Scientist: Which surface of the target does this binder cover?

Colleague: Mostly a helical face studded with arginines, edged by loops and a few strand residues. It offers positive charge, small alanine and glycine surfaces, some greasy patches and a few acids. The target is a DUF5680 domain-containing protein from the Terrabacteria group. Every structure and every verdict we discuss is a model's prediction; nothing here has been measured.

Scientist: These are the two chains, each numbered from its first residue.
Target sequence: MVEFEKGDFLTFLLEAKRHTYAALGDAASVRPVLPGSRQLEWRDRAWLYRDIYFGMAFFVGQEVVSWQAQPVWSMAYAGGVIEELGGQAEKVGTIYAFLRRALRQVSAELPFRGPACWEEQDWRYINRVEGNLEVFQGEEEITAAGTVLYRLRYCGGFLR
Starting binder, 83 residues: NEELSEETQHIRELIRQMYAYMRRNNASDADVEELERLEEAFEAVAAEAAQPGADPAEVLAQLASIESQLFTLLYEMEARRAR

Backbone model:
Amino acid sequence: MVEFEKGDFLTFLLEAKRHTYAALGDAASVRPVLPGSRQLEWRDRAWLYRDIYFGMAFFVGQEVVSWQAQPVWSMAYAGGVIEELGGQAEKVGTIYAFLRRALRQVSAELPFRGPACWEEQDWRYINRVEGNLEVFQGEEEITAAGTVLYRLRYCGGFLR
Amino acid sequence: NEELSEETQHIRELIRQMYAYMRRNNASDADVEELERLEEAFEAVAAEAAQPGADPAEVLAQLASIESQLFTLLYEMEARRAR
């Protein structure tokens, strides 16, 4: 069985997230294998990153990393804008623009979503995780002036 | 300002991707006109940012407002297509 270095995996994961979290991610968009979903891919040599999700204001999806065509790591997620705001396109757009600015700050220290904290004026992104790359779970939220506008939960790990 | 330069470049790329998205999905004339308006607003802010004495915090706030409007347009387009 071919092994990979955990450091090489982390480097690829961060590169993939930066490319797919940047802008719309449409530069990485491909035809989805699941009808009604959106699918983003990033490839570097033997590595493949794939993100497949459903929904808009509330969404559910997963990221999968493969090495030499074998899935080795995955993160599932579910969340979105609070229900009261789901029909308000301007609010949804503002929340997700802020979220993407926060997610672009992904780092090796906290590679699952965004940083532990990111603030712009009275808007705050918080990300809390338990575990590590082997097995983890966490959640992120966005508040404005102390009011929760967005919440997402995630979990994953190396596949065996 | 490094943050200002990064955000300006990011929004320029976002606008480029929005045009590509609109071509792939046969966007309405109204949607294209809105994107063109947002692009014009963005270029005005970018030009202001290049001037001596520009306030980075104010420019970043204007860029954030433009980014919010771009995502609003995207969600409106996606909502119409989902029907």

Colleague: Its first and third helices make the contacts. On helix 1, binder Glu7 forms a salt bridge with target Arg104, and Leu14 sits on target Ala23 and Leu24. On helix 3, Glu67 pairs with target Arg101 and Arg104, Phe71 and Tyr75 cover greasy surface, and Glu78 pairs with target Arg38. That is the first parent sequence.

Scientist: The first candidate has two substitutions, Leu14 to Ile and Glu67 to Val. Leu14 touches target Ala23 and Leu24; Glu67 rests on target Ala97 and pairs with Arg101 and Arg104. Does this render the binder less effective?

Colleague: Yes, much less effective, by prediction, so the parent stays. The model finds no reliable placement for either new residue. Valine cannot carry the charge that glutamate offers two arginines, which probably matters, though the pair was tested together.

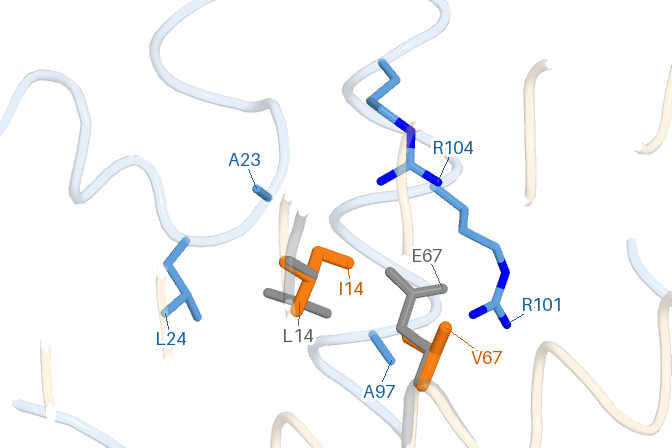
Close-up of Glu67 to Val and Leu14 to Ile, laid onto the earlier design's pose, with the old side chains gray, the new ones orange and target residues including Leu24, Arg101 and Arg104 blue. Throughout, dashed lines are the polar contacts of just the one model drawn; the text follows the consensus of the predictions, so the two can differ.

Scientist: Next, Glu7 to Phe, Leu74 to Pro and Ala79 to Gly. Glu7 pairs with target Arg104, Leu74 touches target Leu24, and Ala79 only grazes target Met56. Is this expected to be affinity-enhancing or affinity-reducing?

Colleague: Expected to be strongly reducing; the parent stays. No dependable binding pose emerges. Proline tends to break helices, and Leu74 lies within one, so that is a likely contributor, alongside the lost charge at position 7.

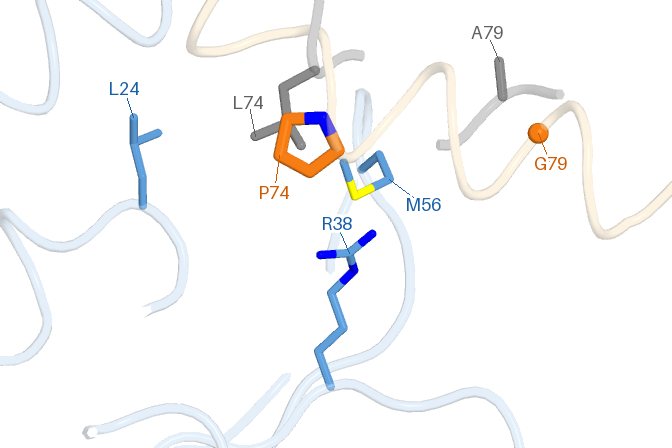
Close-up of Leu74 to Pro and Ala79 to Gly, with target residues Leu24, Arg38 and Met56.

Scientist: Then Thr72 to Asp with Tyr75 to Leu. Thr72 sits against target Ala89 and Glu90, and Tyr75 against target Met56 and Val92. Enhancing, neutral or detrimental for interface affinity?

Colleague: Detrimental, and severely so in the prediction. The parent is unchanged, and the model cannot place the candidate with confidence. One plausible reason is that Asp72 would bring negative charge towards target Glu90.

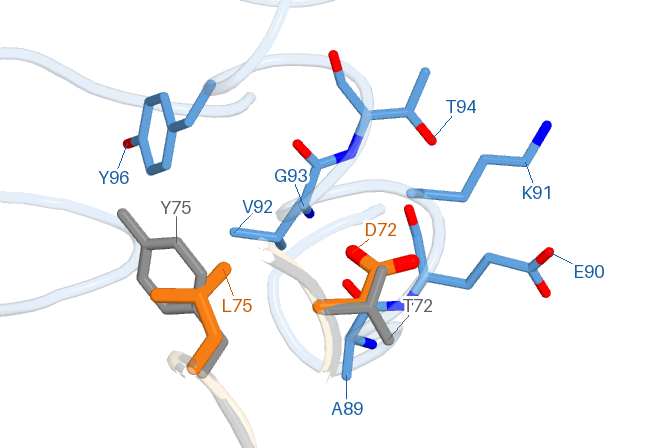
Close-up of Tyr75 to Leu and Thr72 to Asp, laid onto the earlier design's pose, with target residues including Ala89, Glu90 and Val92.

Scientist: What about His10 to Arg and Thr72 to Arg? His10 touches target Ala22, Ala23 and Arg104, with a hydrogen bond to Arg104; Thr72 is still on Ala89 and Glu90. Better binder, worse binder or equivalent?

Colleague: A far worse binder, as modelled, so the parent holds. Again there is no trustworthy pose. Arg10 would put like charge beside target Arg104, which probably hurts.

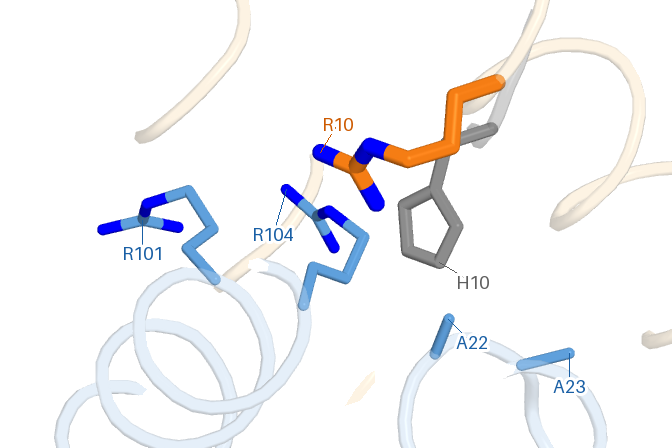
Close-up of His10 to Arg, with target residues Ala22, Ala23, Arg101 and Arg104.

Scientist: Now Glu3 to Tyr and Glu78 to Arg. Glu3 has no steady contact; Glu78 pairs with target Arg38 and touches Met56. Does the change damage the interface?

Colleague: No, it likely benefits binding, and this candidate becomes the parent sequence. Tyr3 now lies on target Trp118, a plausible aromatic gain. Arg78 still touches Arg38 and Met56, but with like charge near Arg38, so the contacts don't show why that swap would help, or whether it does.

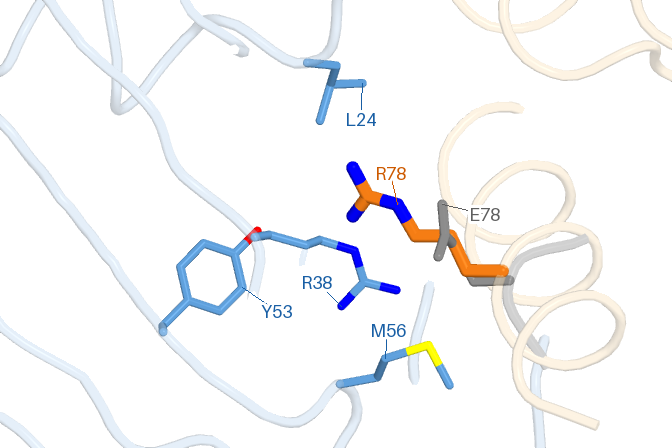
Close-up of Glu78 to Arg, with target residues Leu24, Arg38, Tyr53 and Met56.

Scientist: From that parent, Leu14 to Ile, Ser68 to Gln and Ala79 to Phe. Leu14 touches target Leu24, Ser68 touches Thr94, and Ala79 grazes Met56. Does binding get better or worse?

Colleague: Much worse, most likely, and the parent stays. Phe79 gains target Met56, Gly86, Gly87, Ala89 and Val92, while Ile14 moves to Ala23 and Gln68 keeps Thr94. But Tyr3 loses Trp118, Glu7 loses its contact with Arg101, and Glu67 loses Ala97. Perhaps the bulky ring makes room for itself at their expense.

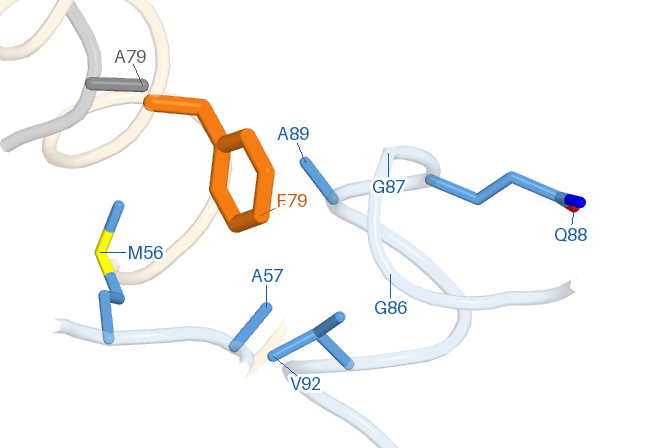
Close-up of Ala79 to Phe, with target residues including Met56, Gly86, Ala89 and Val92.

Scientist: Next, Glu67 to Thr, Glu76 to Asp and Arg78 to Ile. Glu67 holds target Ala97, Arg101 and Arg104; Glu76 sits on Ala89; Arg78 lies on Arg38 and Met56. Is the binder less effective?

Colleague: Yes, far less effective, by prediction. The parent is kept, and the modelled complex is too uncertain to read contacts from. Thr67, like valine before it, has no charge for the arginines, which is the likeliest single problem.

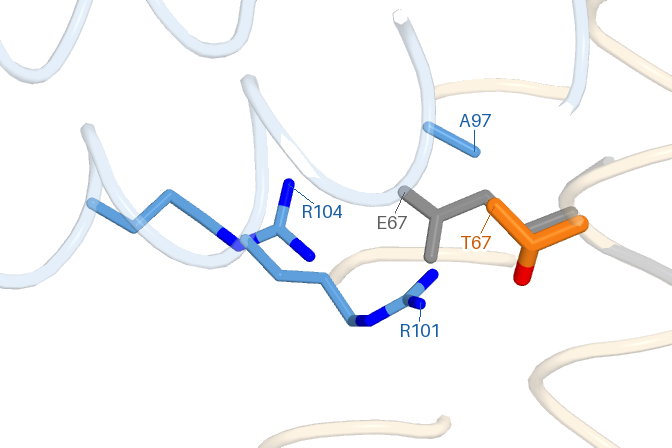
Close-up of Glu67 to Thr, laid onto the earlier design's pose, with target residues Ala97, Arg101 and Arg104.

Scientist: And His10 to Ser, Ser68 to Leu and Tyr75 to Met? His10 now touches target Arg104, Ser68 touches Thr94, and Tyr75 covers Met56, Ala89 and Val92 with a hydrogen bond to the backbone of Gly86. Enhancing or reducing?

Colleague: Expected to be reducing, by a wide margin, so the parent remains. No contacts can be assigned with confidence. Methionine has neither the ring nor the hydroxyl of tyrosine, which may be part of it.

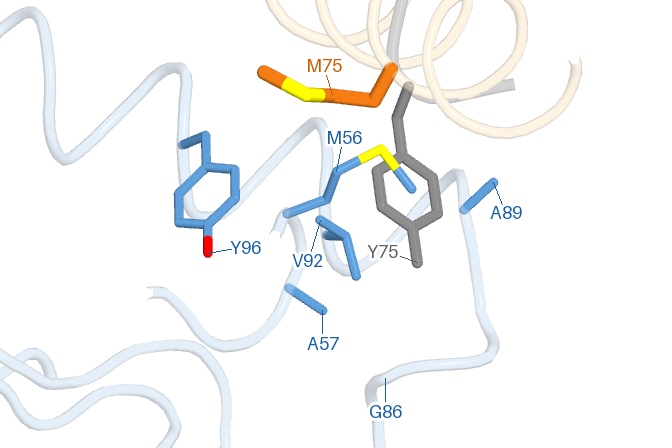
Close-up of Tyr75 to Met, laid onto the earlier design's pose, with target residues including Met56, Gly86, Ala89 and Val92.

Scientist: Try His10 to Glu with Glu76 to Trp. His10 touches target Arg104, and Glu76 touches Ala89. How would you classify the effect?

Colleague: Detrimental, by prediction, though not among the collapses; the parent stays. Glu10 gains a salt bridge with target Arg100, Trp76 keeps Ala89, and Ser68 picks up a hydrogen bond to Thr94. Yet Glu67 loses its salt bridge with Arg104. Possibly the two glutamates compete for the same arginine cluster.

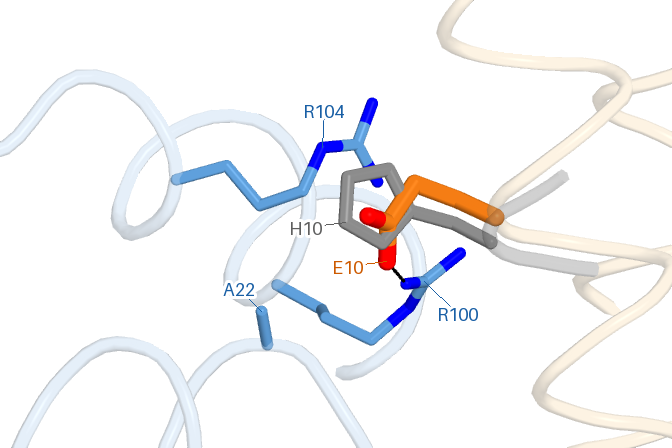
Close-up of His10 to Glu, with target residues Ala22, Arg100 and Arg104.

Scientist: Phe71 to Trp and Tyr75 to Gln, then. Phe71 covers target Leu24, Gly93, Ala97 and Arg100; Tyr75 has the contacts you described, including Gly86. Better, worse or equivalent?

Colleague: A far worse binder, as predicted, and the parent carries on. The model offers no confident arrangement. Trp71 is larger than phenylalanine and Gln75 lacks an aromatic ring; either could contribute, and nothing here separates them.

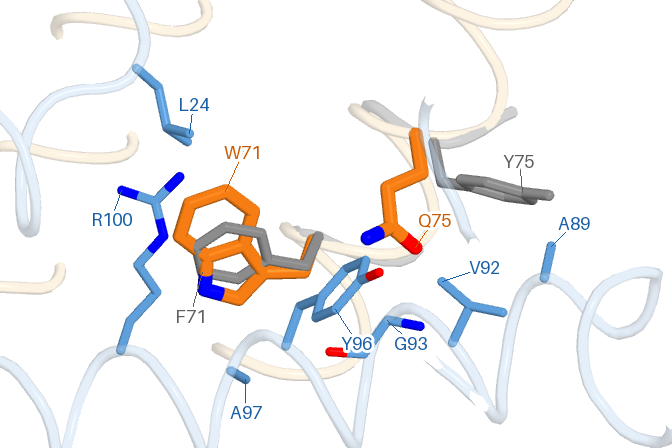
Close-up of Phe71 to Trp and Tyr75 to Gln, laid onto the earlier design's pose, with target residues including Leu24, Val92, Ala97 and Arg100.

Scientist: Tyr3 to Glu, Tyr75 to Phe and Glu76 to Arg come together next. Tyr3 lies on target Trp118, Tyr75 bonds to Gly86, and Glu76 touches Ala89. Is the interface damaged?

Colleague: Yes, binding likely suffers, and the parent stays. Glu3 has no steady contact, so Trp118 is lost. Phe75 keeps Met56 and Val92 and reaches Gly93 and Tyr96, but without a hydroxyl it cannot keep the bond to Gly86. Arg76 stays on Ala89. The first two losses are the likelier causes.

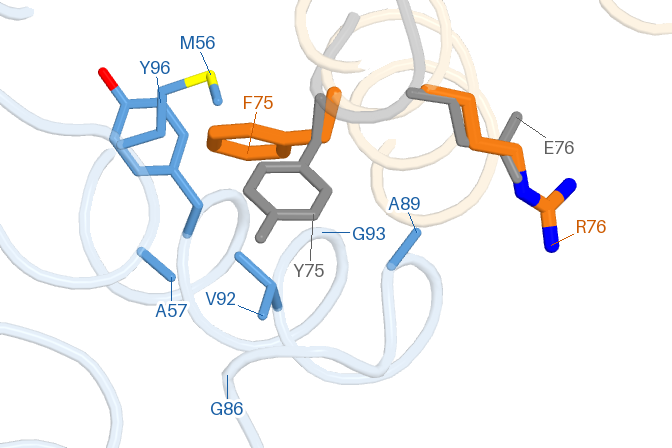
Close-up of Tyr75 to Phe and Glu76 to Arg, with target residues including Met56, Gly86, Ala89 and Tyr96.

Scientist: Does binding improve or weaken with His10 to Asp and Tyr75 to Phe? His10 touches target Arg104, and Tyr75 is as before.

Colleague: It weakens, most likely; the parent is retained. Asp10 gains salt bridges with target Arg100 and Arg104, but Glu67 trades its Arg104 partner for Arg100, and Phe75 again loses Gly86. The added charge seems not to repay that lost polar contact.

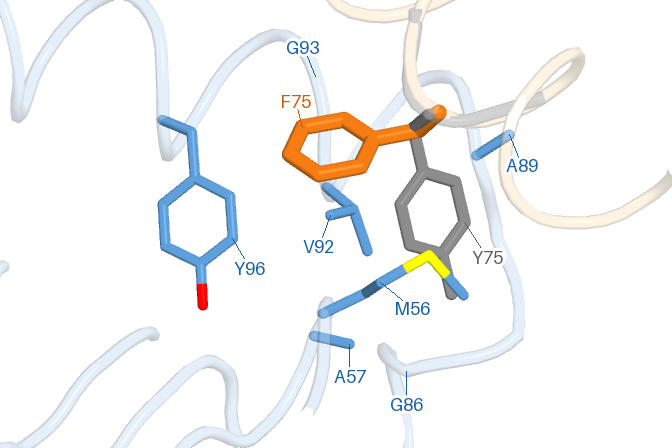
Close-up of Tyr75 to Phe, with target residues including Met56, Gly86, Val92 and Tyr96.

Scientist: The same Tyr75 to Phe, now with Glu67 to Arg. Glu67 pairs with target Arg101 and Arg104. Is this less effective?

Colleague: Yes, much less effective, according to the prediction, so the parent stands. No reliable pose is found. Arg67 would face two target arginines with like charge, a probable reason for so large a drop.

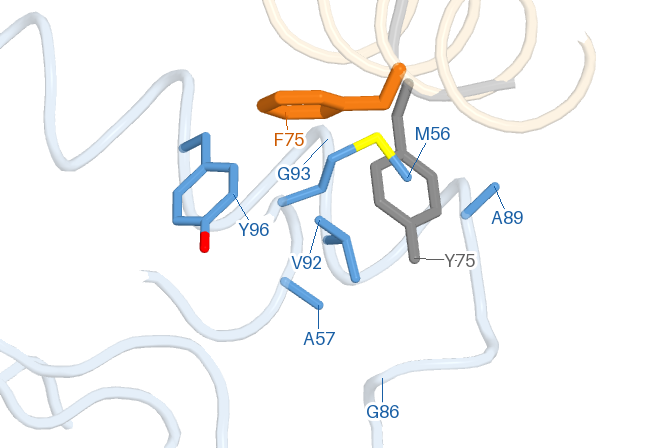
Close-up of Tyr75 to Phe, laid onto the earlier design's pose, with target residues including Met56, Gly86, Val92 and Tyr96.

Scientist: Phe71 to Tyr and Glu76 to Ser. Phe71 covers target Leu24, Gly93, Ala97 and Arg100; Glu76 sits on Ala89. Enhancing or reducing?

Colleague: Expected to be reducing; the parent is unchanged. Tyr71 keeps everything but Leu24, and Ser76 hardly reaches Ala89. Serine's short side chain may be part of the cost.

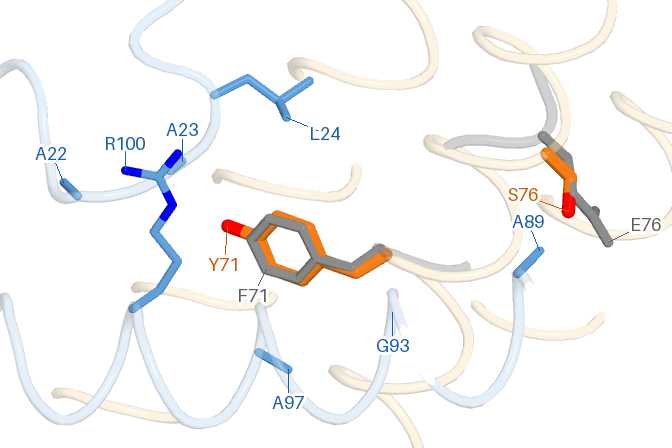
Close-up of Phe71 to Tyr and Glu76 to Ser, with target residues including Leu24, Ala89, Ala97 and Arg100.

Scientist: Now Glu6 to Lys, His10 to Ala and Gln17 to Ala. Glu6 has no steady contact, His10 touches target Arg104, and Gln17 hydrogen-bonds to the backbone of Leu24. What effect on affinity?

Colleague: Enhancing, by prediction, and this becomes the new parent sequence. Ala10 still touches Arg104, Lys6 touches nothing steadily, and Ala17 just brushes Ala27. Since the Leu24 bond and a salt bridge from Arg24 to target Asp26 both disappear, the contacts don't explain the gain.

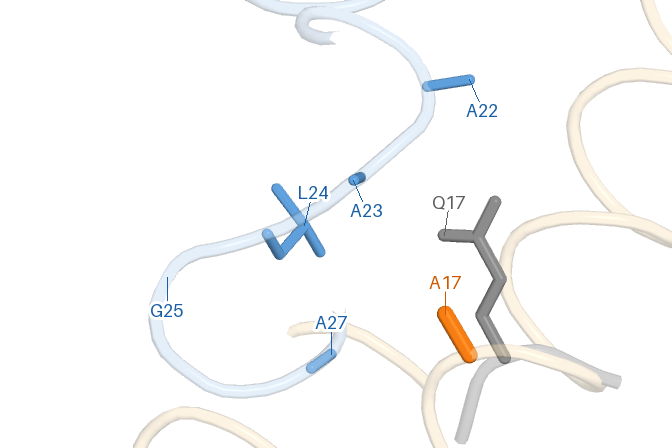
Close-up of Gln17 to Ala, with target residues including Ala23, Leu24 and Ala27.

Scientist: On that parent, Glu7 to Asp, Arg24 to His and Arg78 to Tyr. Glu7 touches target Arg101 and pairs with Arg104, Arg24 skims the loop from Asp26 to Ser29, and Arg78 lies on Arg38 and Met56. Better or worse?

Colleague: A far worse binder, as modelled; the parent stays. Asp7 keeps the Arg104 salt bridge but not Arg101, perhaps because it is shorter. His24 loses the loop, while Tyr78 keeps both its neighbours. These modest changes don't fully account for so large a fall.

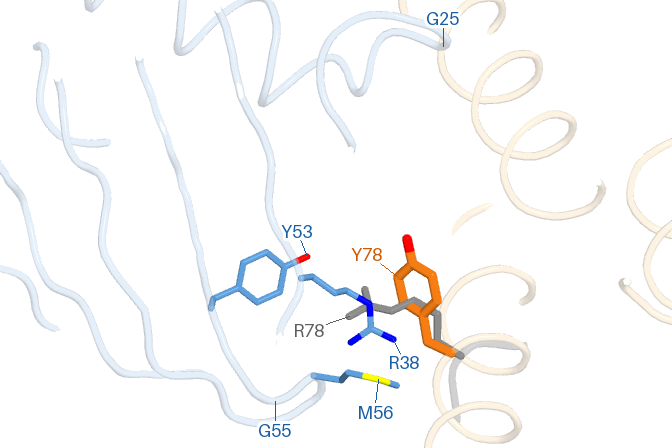
Close-up of Arg78 to Tyr, with target residues including Arg38, Tyr53, Gly55 and Met56.

Scientist: Phe71 to Glu and Glu76 to Lys. Phe71 covers target Leu24, Gly93, Tyr96, Ala97 and Arg100; Glu76 touches Ala89. Does this harm the interface?

Colleague: No, it likely benefits binding, and the candidate becomes the parent. Glu71 gives up Leu24 but keeps the rest and adds a salt bridge with Arg100. Lys76 stays on Ala89 and pairs with target Glu90. Two new opposite-charge pairs are the likely reason, though their shares can't be separated.

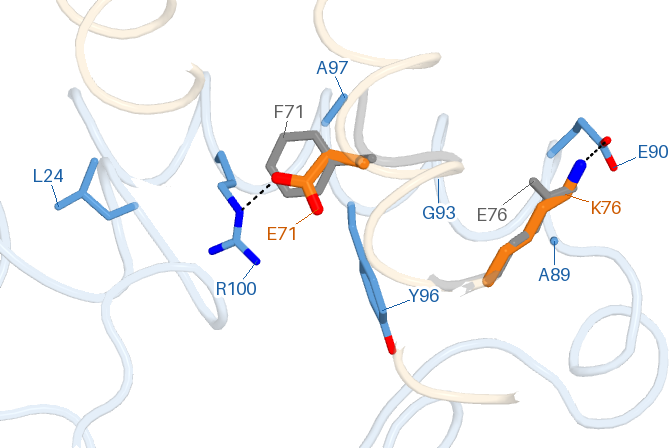
Close-up of Phe71 to Glu and Glu76 to Lys, with target residues including Leu24, Ala89, Glu90 and Arg100.

Scientist: So which sequence stands at the end?

Colleague: That last one, predicted to be far better than the starting binder, with a confidently modelled interface.
Final binder: NEYLSKETQAIRELIRAMYAYMRRNNASDADVEELERLEEAFEAVAAEAAQPGADPAEVLAQLASIESQLETLLYKMRARRAR

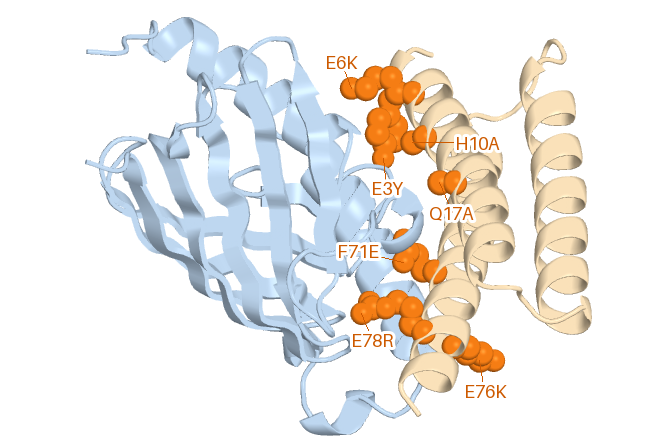
The whole final complex, with the target pale blue, the binder pale orange and the side chains that differ from the start shown as orange spheres.

Scientist: What does this target want from a binder, then?

Colleague: The predictions favor acids facing its arginines. Glu67 is the clearest case: valine, threonine and arginine there all come with steep losses, though always alongside other substitutions. Glu7 looks similar, and Glu71 suits Arg100 in the final design. More acid is not automatically better, since Glu10 and Asp10 both sit in weaker candidates, while small Ala10 sits in a stronger one.

Scientist: And the rest of helix 3?

Colleague: Keep Tyr75, whose ring covers Met56, Ala89 and Val92 while its side chain bonds to the Gly86 backbone; leucine, methionine, glutamine and phenylalanine never appear in an improved candidate. At position 76, lysine can pair with Glu90, though arginine there did not help in its own combination. At 78, arginine is favored over isoleucine or tyrosine, and in the final model it pairs with target Asp26 despite Arg38 nearby. Small Thr72 and Ser68 are best left alone, as is Ala79, and proline is a poor bet mid-helix.

Scientist: And helix 1?

Colleague: An aromatic at position 3 for Trp118, and leucine at 14 for Leu24. Most of these substitutions were tested in groups, so treat each position's lesson as a lead, not a proof.